Scientist: The surface this binder covers is a largely hydrophobic, mostly helical patch with a loop and acidic residues alongside, on the BTB domain of human BTB/POZ domain-containing protein 8.

The target sequence is: TDVTFSVGCTLFKAHKAVLLARVPDFYFHTIGQTSNSLTNQEPIAVENVEALEFRTFLQIIYSSNRNIKN

The starting minibinder, 90 residues long, is: LSVEERKFMARMQFKLAINQWRDQGRDSSMNAEVEPSPGRVIRARIERKNGRFNLVARLIDKRSGDVREVVLRDVEPQEALNAFYRLVDQ

A model of the two together, with the target as the first chain:
């Protein structure tokens, strides 16, 4: 894993390549804008969502062999 | 993906985008396409412009060819989300 999200009190680790391939809009709005401006590994805060919702979001992303819209 | 999974992903992606844009102050946009039931397609665009939100959504009934459009301009973030959720949950 190479990116961490902070949702409430829970941390979620993921792979940038998977996010870019499967949810590119999410990738660009979160990871894309922080790439060279961050000096260290720092969790990206995701506000106003429940940890369970975010966990389900990632589970669906990782269970698909194709882009979400396909 | 199942219909229910596509609905969830569309709702979640819009929610995440709006939450991020609310905090960033940068103009941006996101498009989504979801088929909440067989033969019905929603194509939606949400954008943040000058600190406000616009939602433009088209409901397309493939069987009849009917197209219905929902437009919200200069609304609060939650209003745009609620409108999109209502469309997806039909």
């Amino acid at each position: 894993t190479d990116v961490t999200f902070s949702v409430g009190c829970t941390l979620f680790k993921a792979h940038k390549a998977v996010l870019l391939a499967r949810v590119p809009d999410f990738y660009f709005h979160t990871i894309g804008q922080t790439s060279n401006s961050l000096t260290n590994q720092e969790p990206i805060a995701v506000e106003n969502v429940e940890a369970l919702e975010f966990r389900t979001f990632l589970q669906i992303i990782y269970s698909s062999n194709r882009n979400i819209k396909n | 993906l199942s219909v229910e999974e596509r609905k969830f992903m569309a709702r979640m992606q819009f929610k995440l985008a709006i939450n991020q844009w609310r905090d960033q102050g940068r103009d941006s946009s996101m498009n989504a396409e979801v088929e909440p039931s067989p033969g019905r397609v929603i194509r939606a665009r949400i954008e943040r412009k000058n600190g406000r939100f616009n939602l433009v959504a088209r409901l397309i009934d493939k069987r009849s060819g009917d197209v219905r459009e929902v437009v919200l301009r200069d609304v609060e973030p939650q209003e745009a989300l609620n409108a999109f959720y209502r469309l997806v949950d039909q």

How do they fit together?

Colleague: The structures and effects we discuss all come from a prediction model, and real binding may differ. The binder's first helix lays F8, M9, M12 and L16 across a patch that includes target F26, F57 and I60. Its first strand runs beside target D25 and H29. Each step is compared with the working design, the best variant up to that point.

Scientist: What does D23S do, in the binder's first helix?

Colleague: It is predicted to be neutral. Aspartate and serine both only graze target E47, so there seems little to gain or lose. D23 stays.

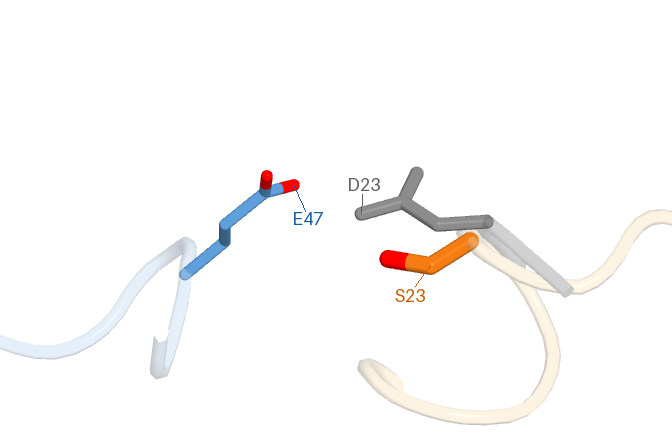
D23S beside target E47, with the old side chain gray, the new one orange and target residues blue. Dashes in these pictures mark polar contacts in a single prediction; the text follows the consensus of the predictions, so the two can differ.

Scientist: And S29K, in the first strand?

Colleague: No change in affinity is expected. Serine brushes target H29, while lysine finds no lasting partner on the target, and the mutation is set aside.

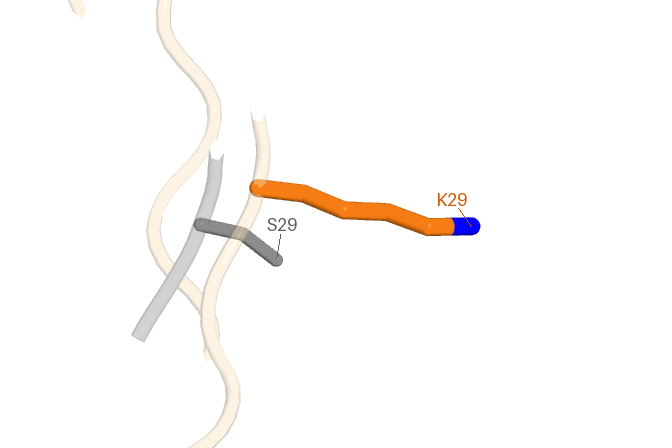
S29K, with no target residue near enough to be drawn.

Scientist: What about W21M, in the helix?

Colleague: That is expected to enhance affinity, and it enters the working design. Tryptophan rests against target H29 and hydrogen bonds to it, whereas methionine has no stable target contact. Binder Q13 also loses touch with target F57. These losses don't explain the gain.

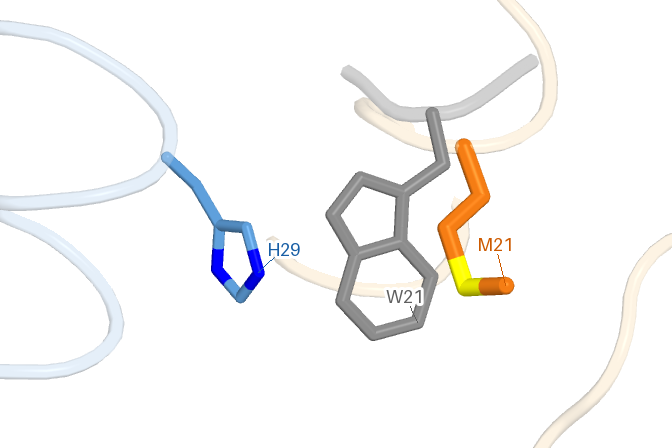
W21M next to target H29.

Scientist: How does L16V fare, in the same helix?

Colleague: It is predicted to be deleterious, so leucine stays. Leucine lies against target F26 and F57; valine keeps F26 but trades F57 for V46. Nearby contacts shift both ways: binder Q20 gains a hydrogen bond to the backbone of target A45, for example, while binder N19 loses its bond to target N48. The shorter valine probably cannot span the aromatic rings.

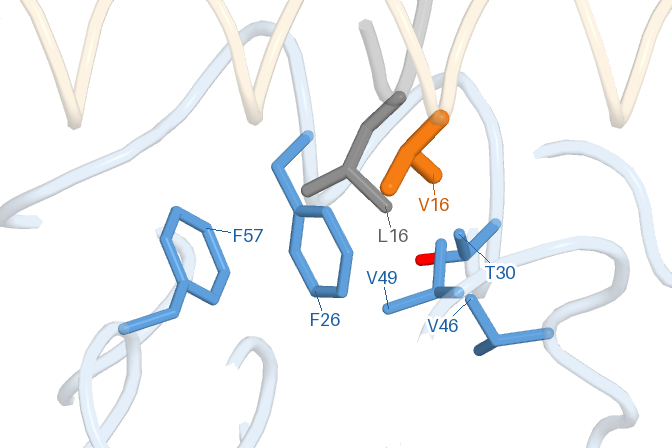
L16V among target F26, T30, V46, V49 and F57.

Scientist: A turn further along, what does N19H do?

Colleague: The prediction is neutral. Asparagine hydrogen bonds to the backbone of target loop residues E47 and N48, and histidine leans on N48 instead. That packing may compensate, or the bonds may be worth little. N19 remains.

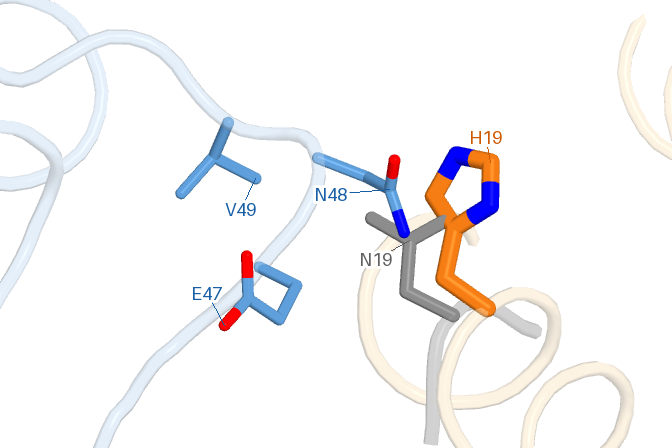
N19H by target E47, N48 and V49.

Scientist: What if helix residue M9 becomes aromatic, with M9F?

Colleague: Affinity is expected to stay about the same. Methionine meets target F57 and I60, and phenylalanine adds V23 and I61, while binder E5 loses I60. Wider coverage brings no evident advantage here, so methionine is retained.

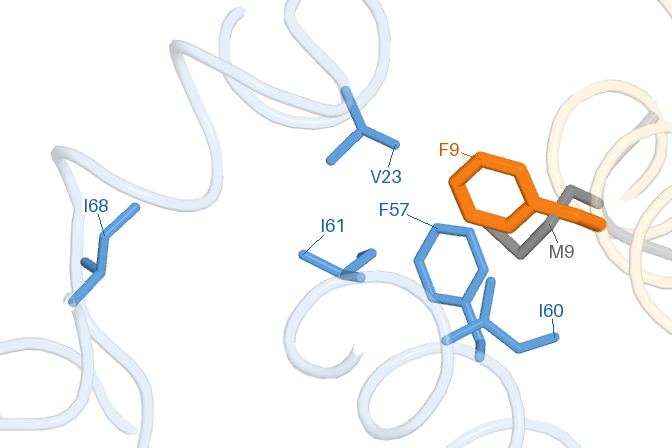
M9F among target V23, F57, I60, I61 and I68.

Scientist: And next door, F8A?

Colleague: That is predicted to be very harmful, and F8 stays. Its ring covers target E53, T56, F57 and I60, whereas alanine scarcely reaches I60. Binder M12 also loses target F54. Removing the ring likely leaves a hollow against the target helix.

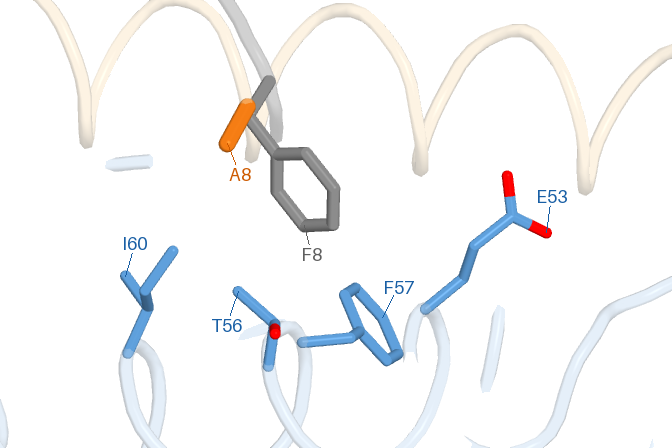
F8A facing target E53, T56, F57 and I60.

Scientist: Back at binder position 16, what about L16Q?

Colleague: It is predicted to be harmless, though it isn't adopted. Glutamine reaches target F26 and F57 just as leucine does. Taken with valine, this suggests that reach matters more here than a purely hydrocarbon side chain.

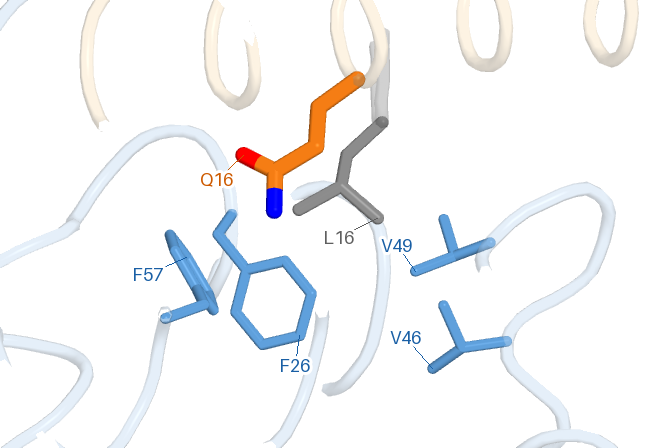
L16Q among target F26, V46, V49 and F57.

Scientist: What does E5D do, near the start of the helix?

Colleague: This step is predicted to be neutral. The shorter aspartate still sits against target I60, and the working design keeps glutamate.

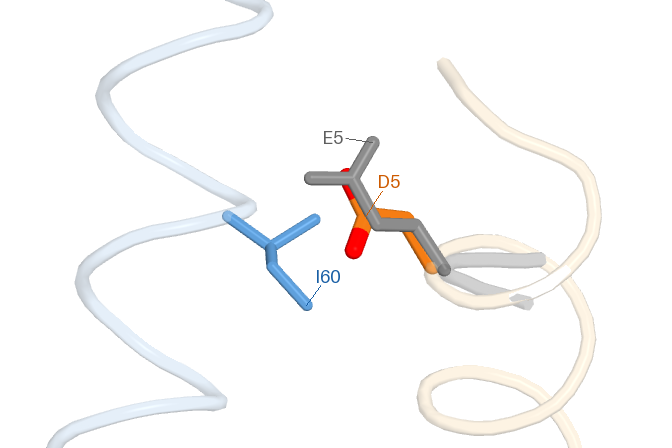
E5D beside target I60.

Scientist: And A32L, in the first strand?

Colleague: It is predicted to be beneficial and is carried forward. Alanine has no consistent target contact, but leucine reaches target D25, presumably lying along its carbon atoms. The helix gains too: binder Q13 meets target V23 and F57, and binder L16 meets target F54. The benefit may therefore include a better-seated helix, although binder F8 loses target E53.

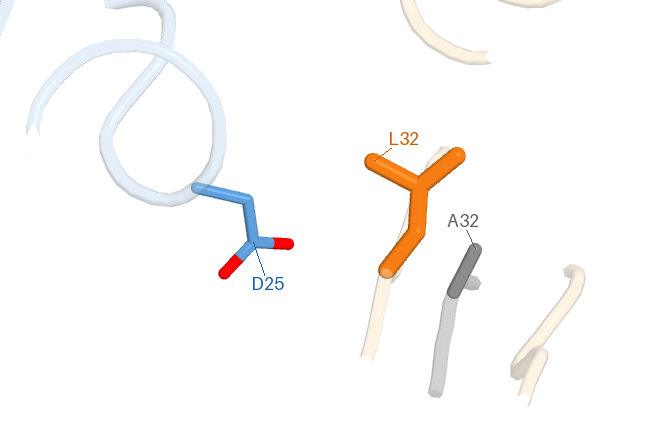
A32L next to target D25.

Scientist: On that background, how does L16S fare?

Colleague: It is expected to reduce affinity sharply and is dropped. Leucine now nestles among target F26, V49, F54 and F57, and serine retains only F26. Binder Q20 also loses its hydrogen bond to the backbone of target H29. Since polar glutamine is tolerated in the earlier design, serine's small size is the likelier problem.

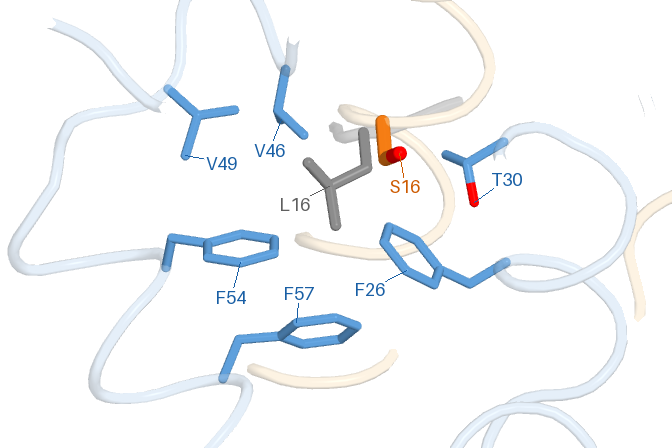
L16S among target F26, T30, V46, V49, F54 and F57.

Scientist: What about R22Q, late in the helix?

Colleague: Little change in affinity is expected. Arginine only skims target N48, and glutamine makes no persistent contact. Binder K15 and N19 lose their packing against target V49 and N48, respectively, at no apparent cost. R22 stays.

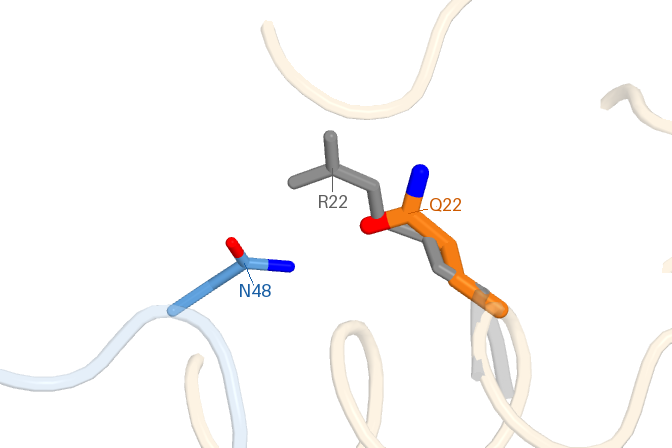
R22Q near target N48.

Scientist: And E33T, on the strand?

Colleague: That is predicted to be neutral, so E33 remains. Either residue hydrogen bonds to target D25 through its own backbone, which probably explains why the side chain can change.

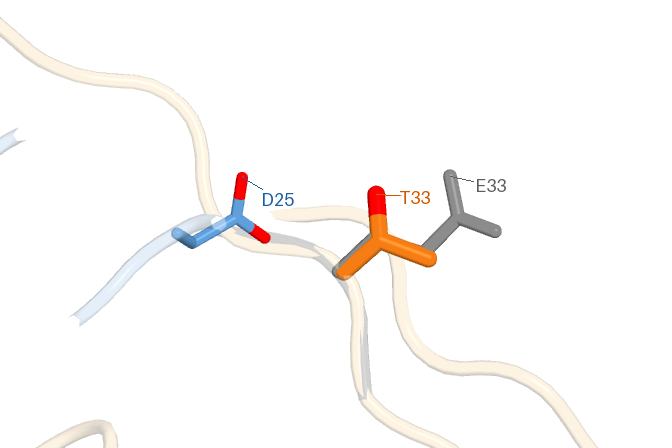
E33T beside target D25.

Scientist: What does R22V do?

Colleague: It is predicted to be harmless, but isn't taken up. Valine gives up arginine's faint contact with target N48, as glutamine does, suggesting that this position contributes little to the interface.

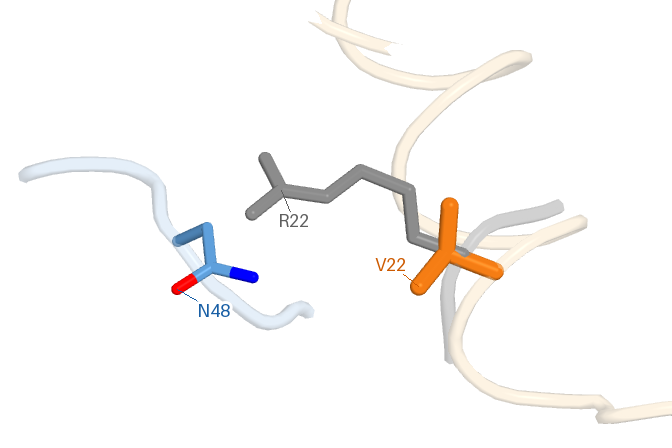
R22V near target N48.

Scientist: How about removing a negative charge with E5V?

Colleague: Predicted affinity holds about level. Valine lies against target I60 as glutamate does, while binder L1 slips off that residue. The working design is unchanged.

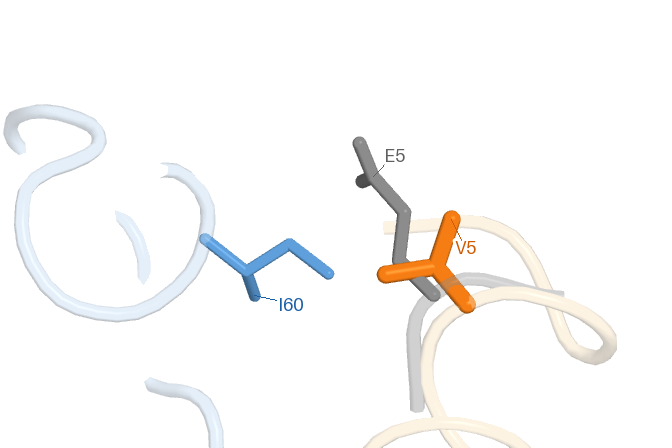
E5V beside target I60.

Scientist: What happens with F8A now that the binder has L32?

Colleague: It is again predicted to be strongly deleterious. The ring's contacts with target T56, F57 and I60 shrink to a glancing touch on I60, and binder M12 and L16 both lose target F54. F8 stays; it seems to support its neighbours' packing as well as its own.

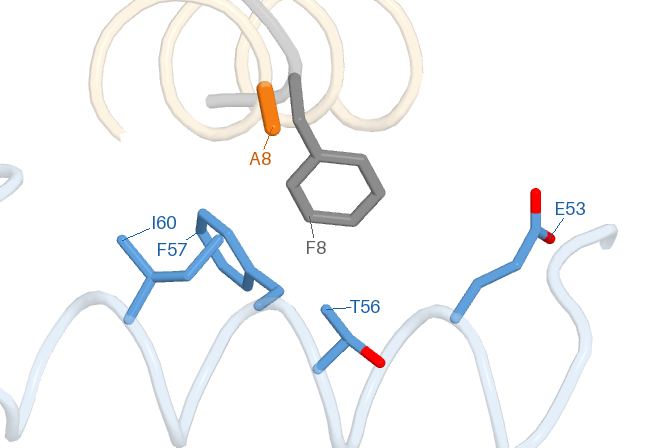
F8A in the L32 design, facing target E53, T56, F57 and I60.

Scientist: And M12S, a helical turn away?

Colleague: That is expected to reduce affinity, so methionine is kept. Its long, flexible side chain fits among target V49, E53, F54 and F57, while serine meets only F57. Binder K15 also loses target V49. A small polar group probably leaves this mostly hydrophobic space unfilled.

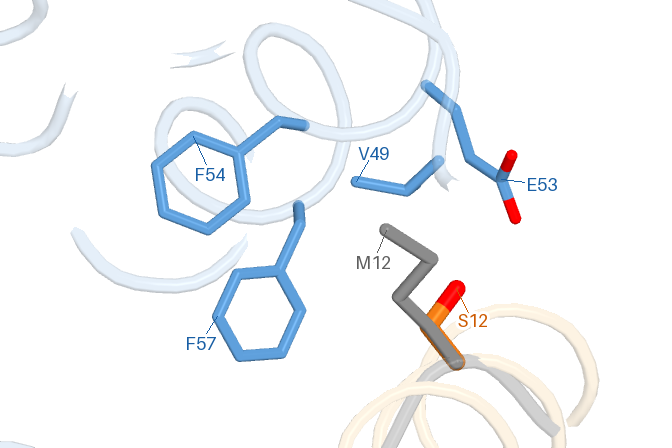
M12S among target V49, E53, F54 and F57.

Scientist: What about reversing a charge with E5K?

Colleague: The mutation is predicted to be neutral, and E5 stays. Lysine rests on target I60 like glutamate, aspartate and valine, so charge appears unimportant here.

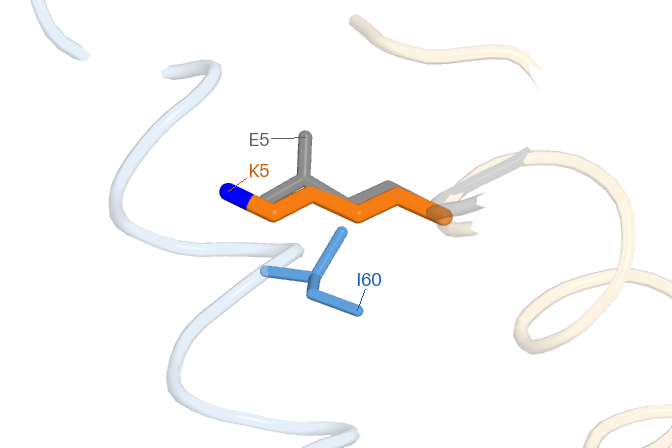
E5K beside target I60.

Scientist: And L32V, on the strand?

Colleague: It is predicted to be harmful, and leucine is retained. Valine hardly reaches target D25, where leucine sits snugly, and binder L16 loses target F54. Like alanine, valine is probably too short to support these contacts.

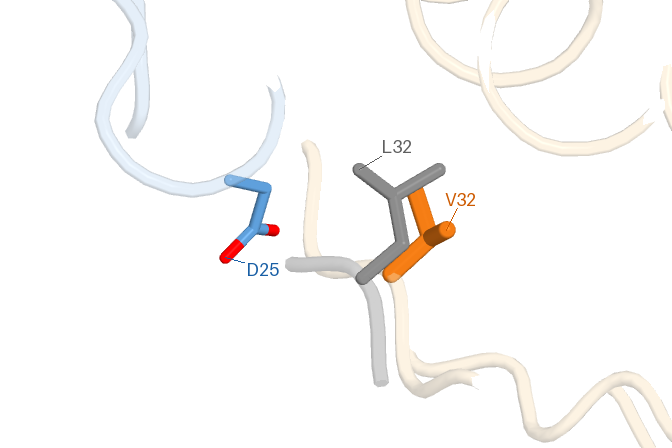
L32V next to target D25.

Scientist: Which variant ranks highest overall?

Colleague: The one carrying W21M and A32L. It is predicted to be far better than the start, and its interface is modelled with confidence.

Its sequence is: LSVEERKFMARMQFKLAINQMRDQGRDSSMNLEVEPSPGRVIRARIERKNGRFNLVARLIDKRSGDVREVVLRDVEPQEALNAFYRLVDQ

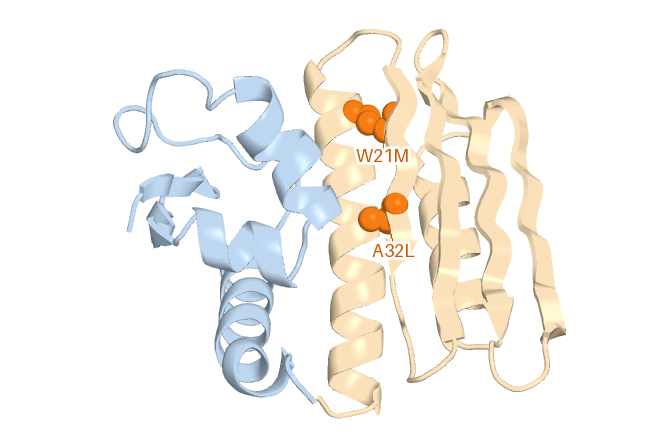
The whole final complex, with the target pale blue, the binder pale orange and the side chains from W21M and A32L as orange spheres.

Scientist: So what does this target want from a binder?

Colleague: The predictions favor a helix that fills the hydrophobic patch around target F57. On the binder, that means a large side chain such as phenylalanine at 8, a long one such as methionine at 12, and enough reach at 16 to span target F26 and F57, which leucine or glutamine provides. They also favor leucine at binder position 32, against target D25, and methionine over tryptophan at 21, for reasons the contacts leave unclear.

Around that core, binder K15 forms a salt bridge with target E53, though no step tests its value. Binder positions 5, 9, 19, 22, 23, 29 and 33 tolerate the substitutions tried. What the predictions advise against is shortening the side chains at 8, 12, 16 and 32, above all to alanine at 8 or serine at 16.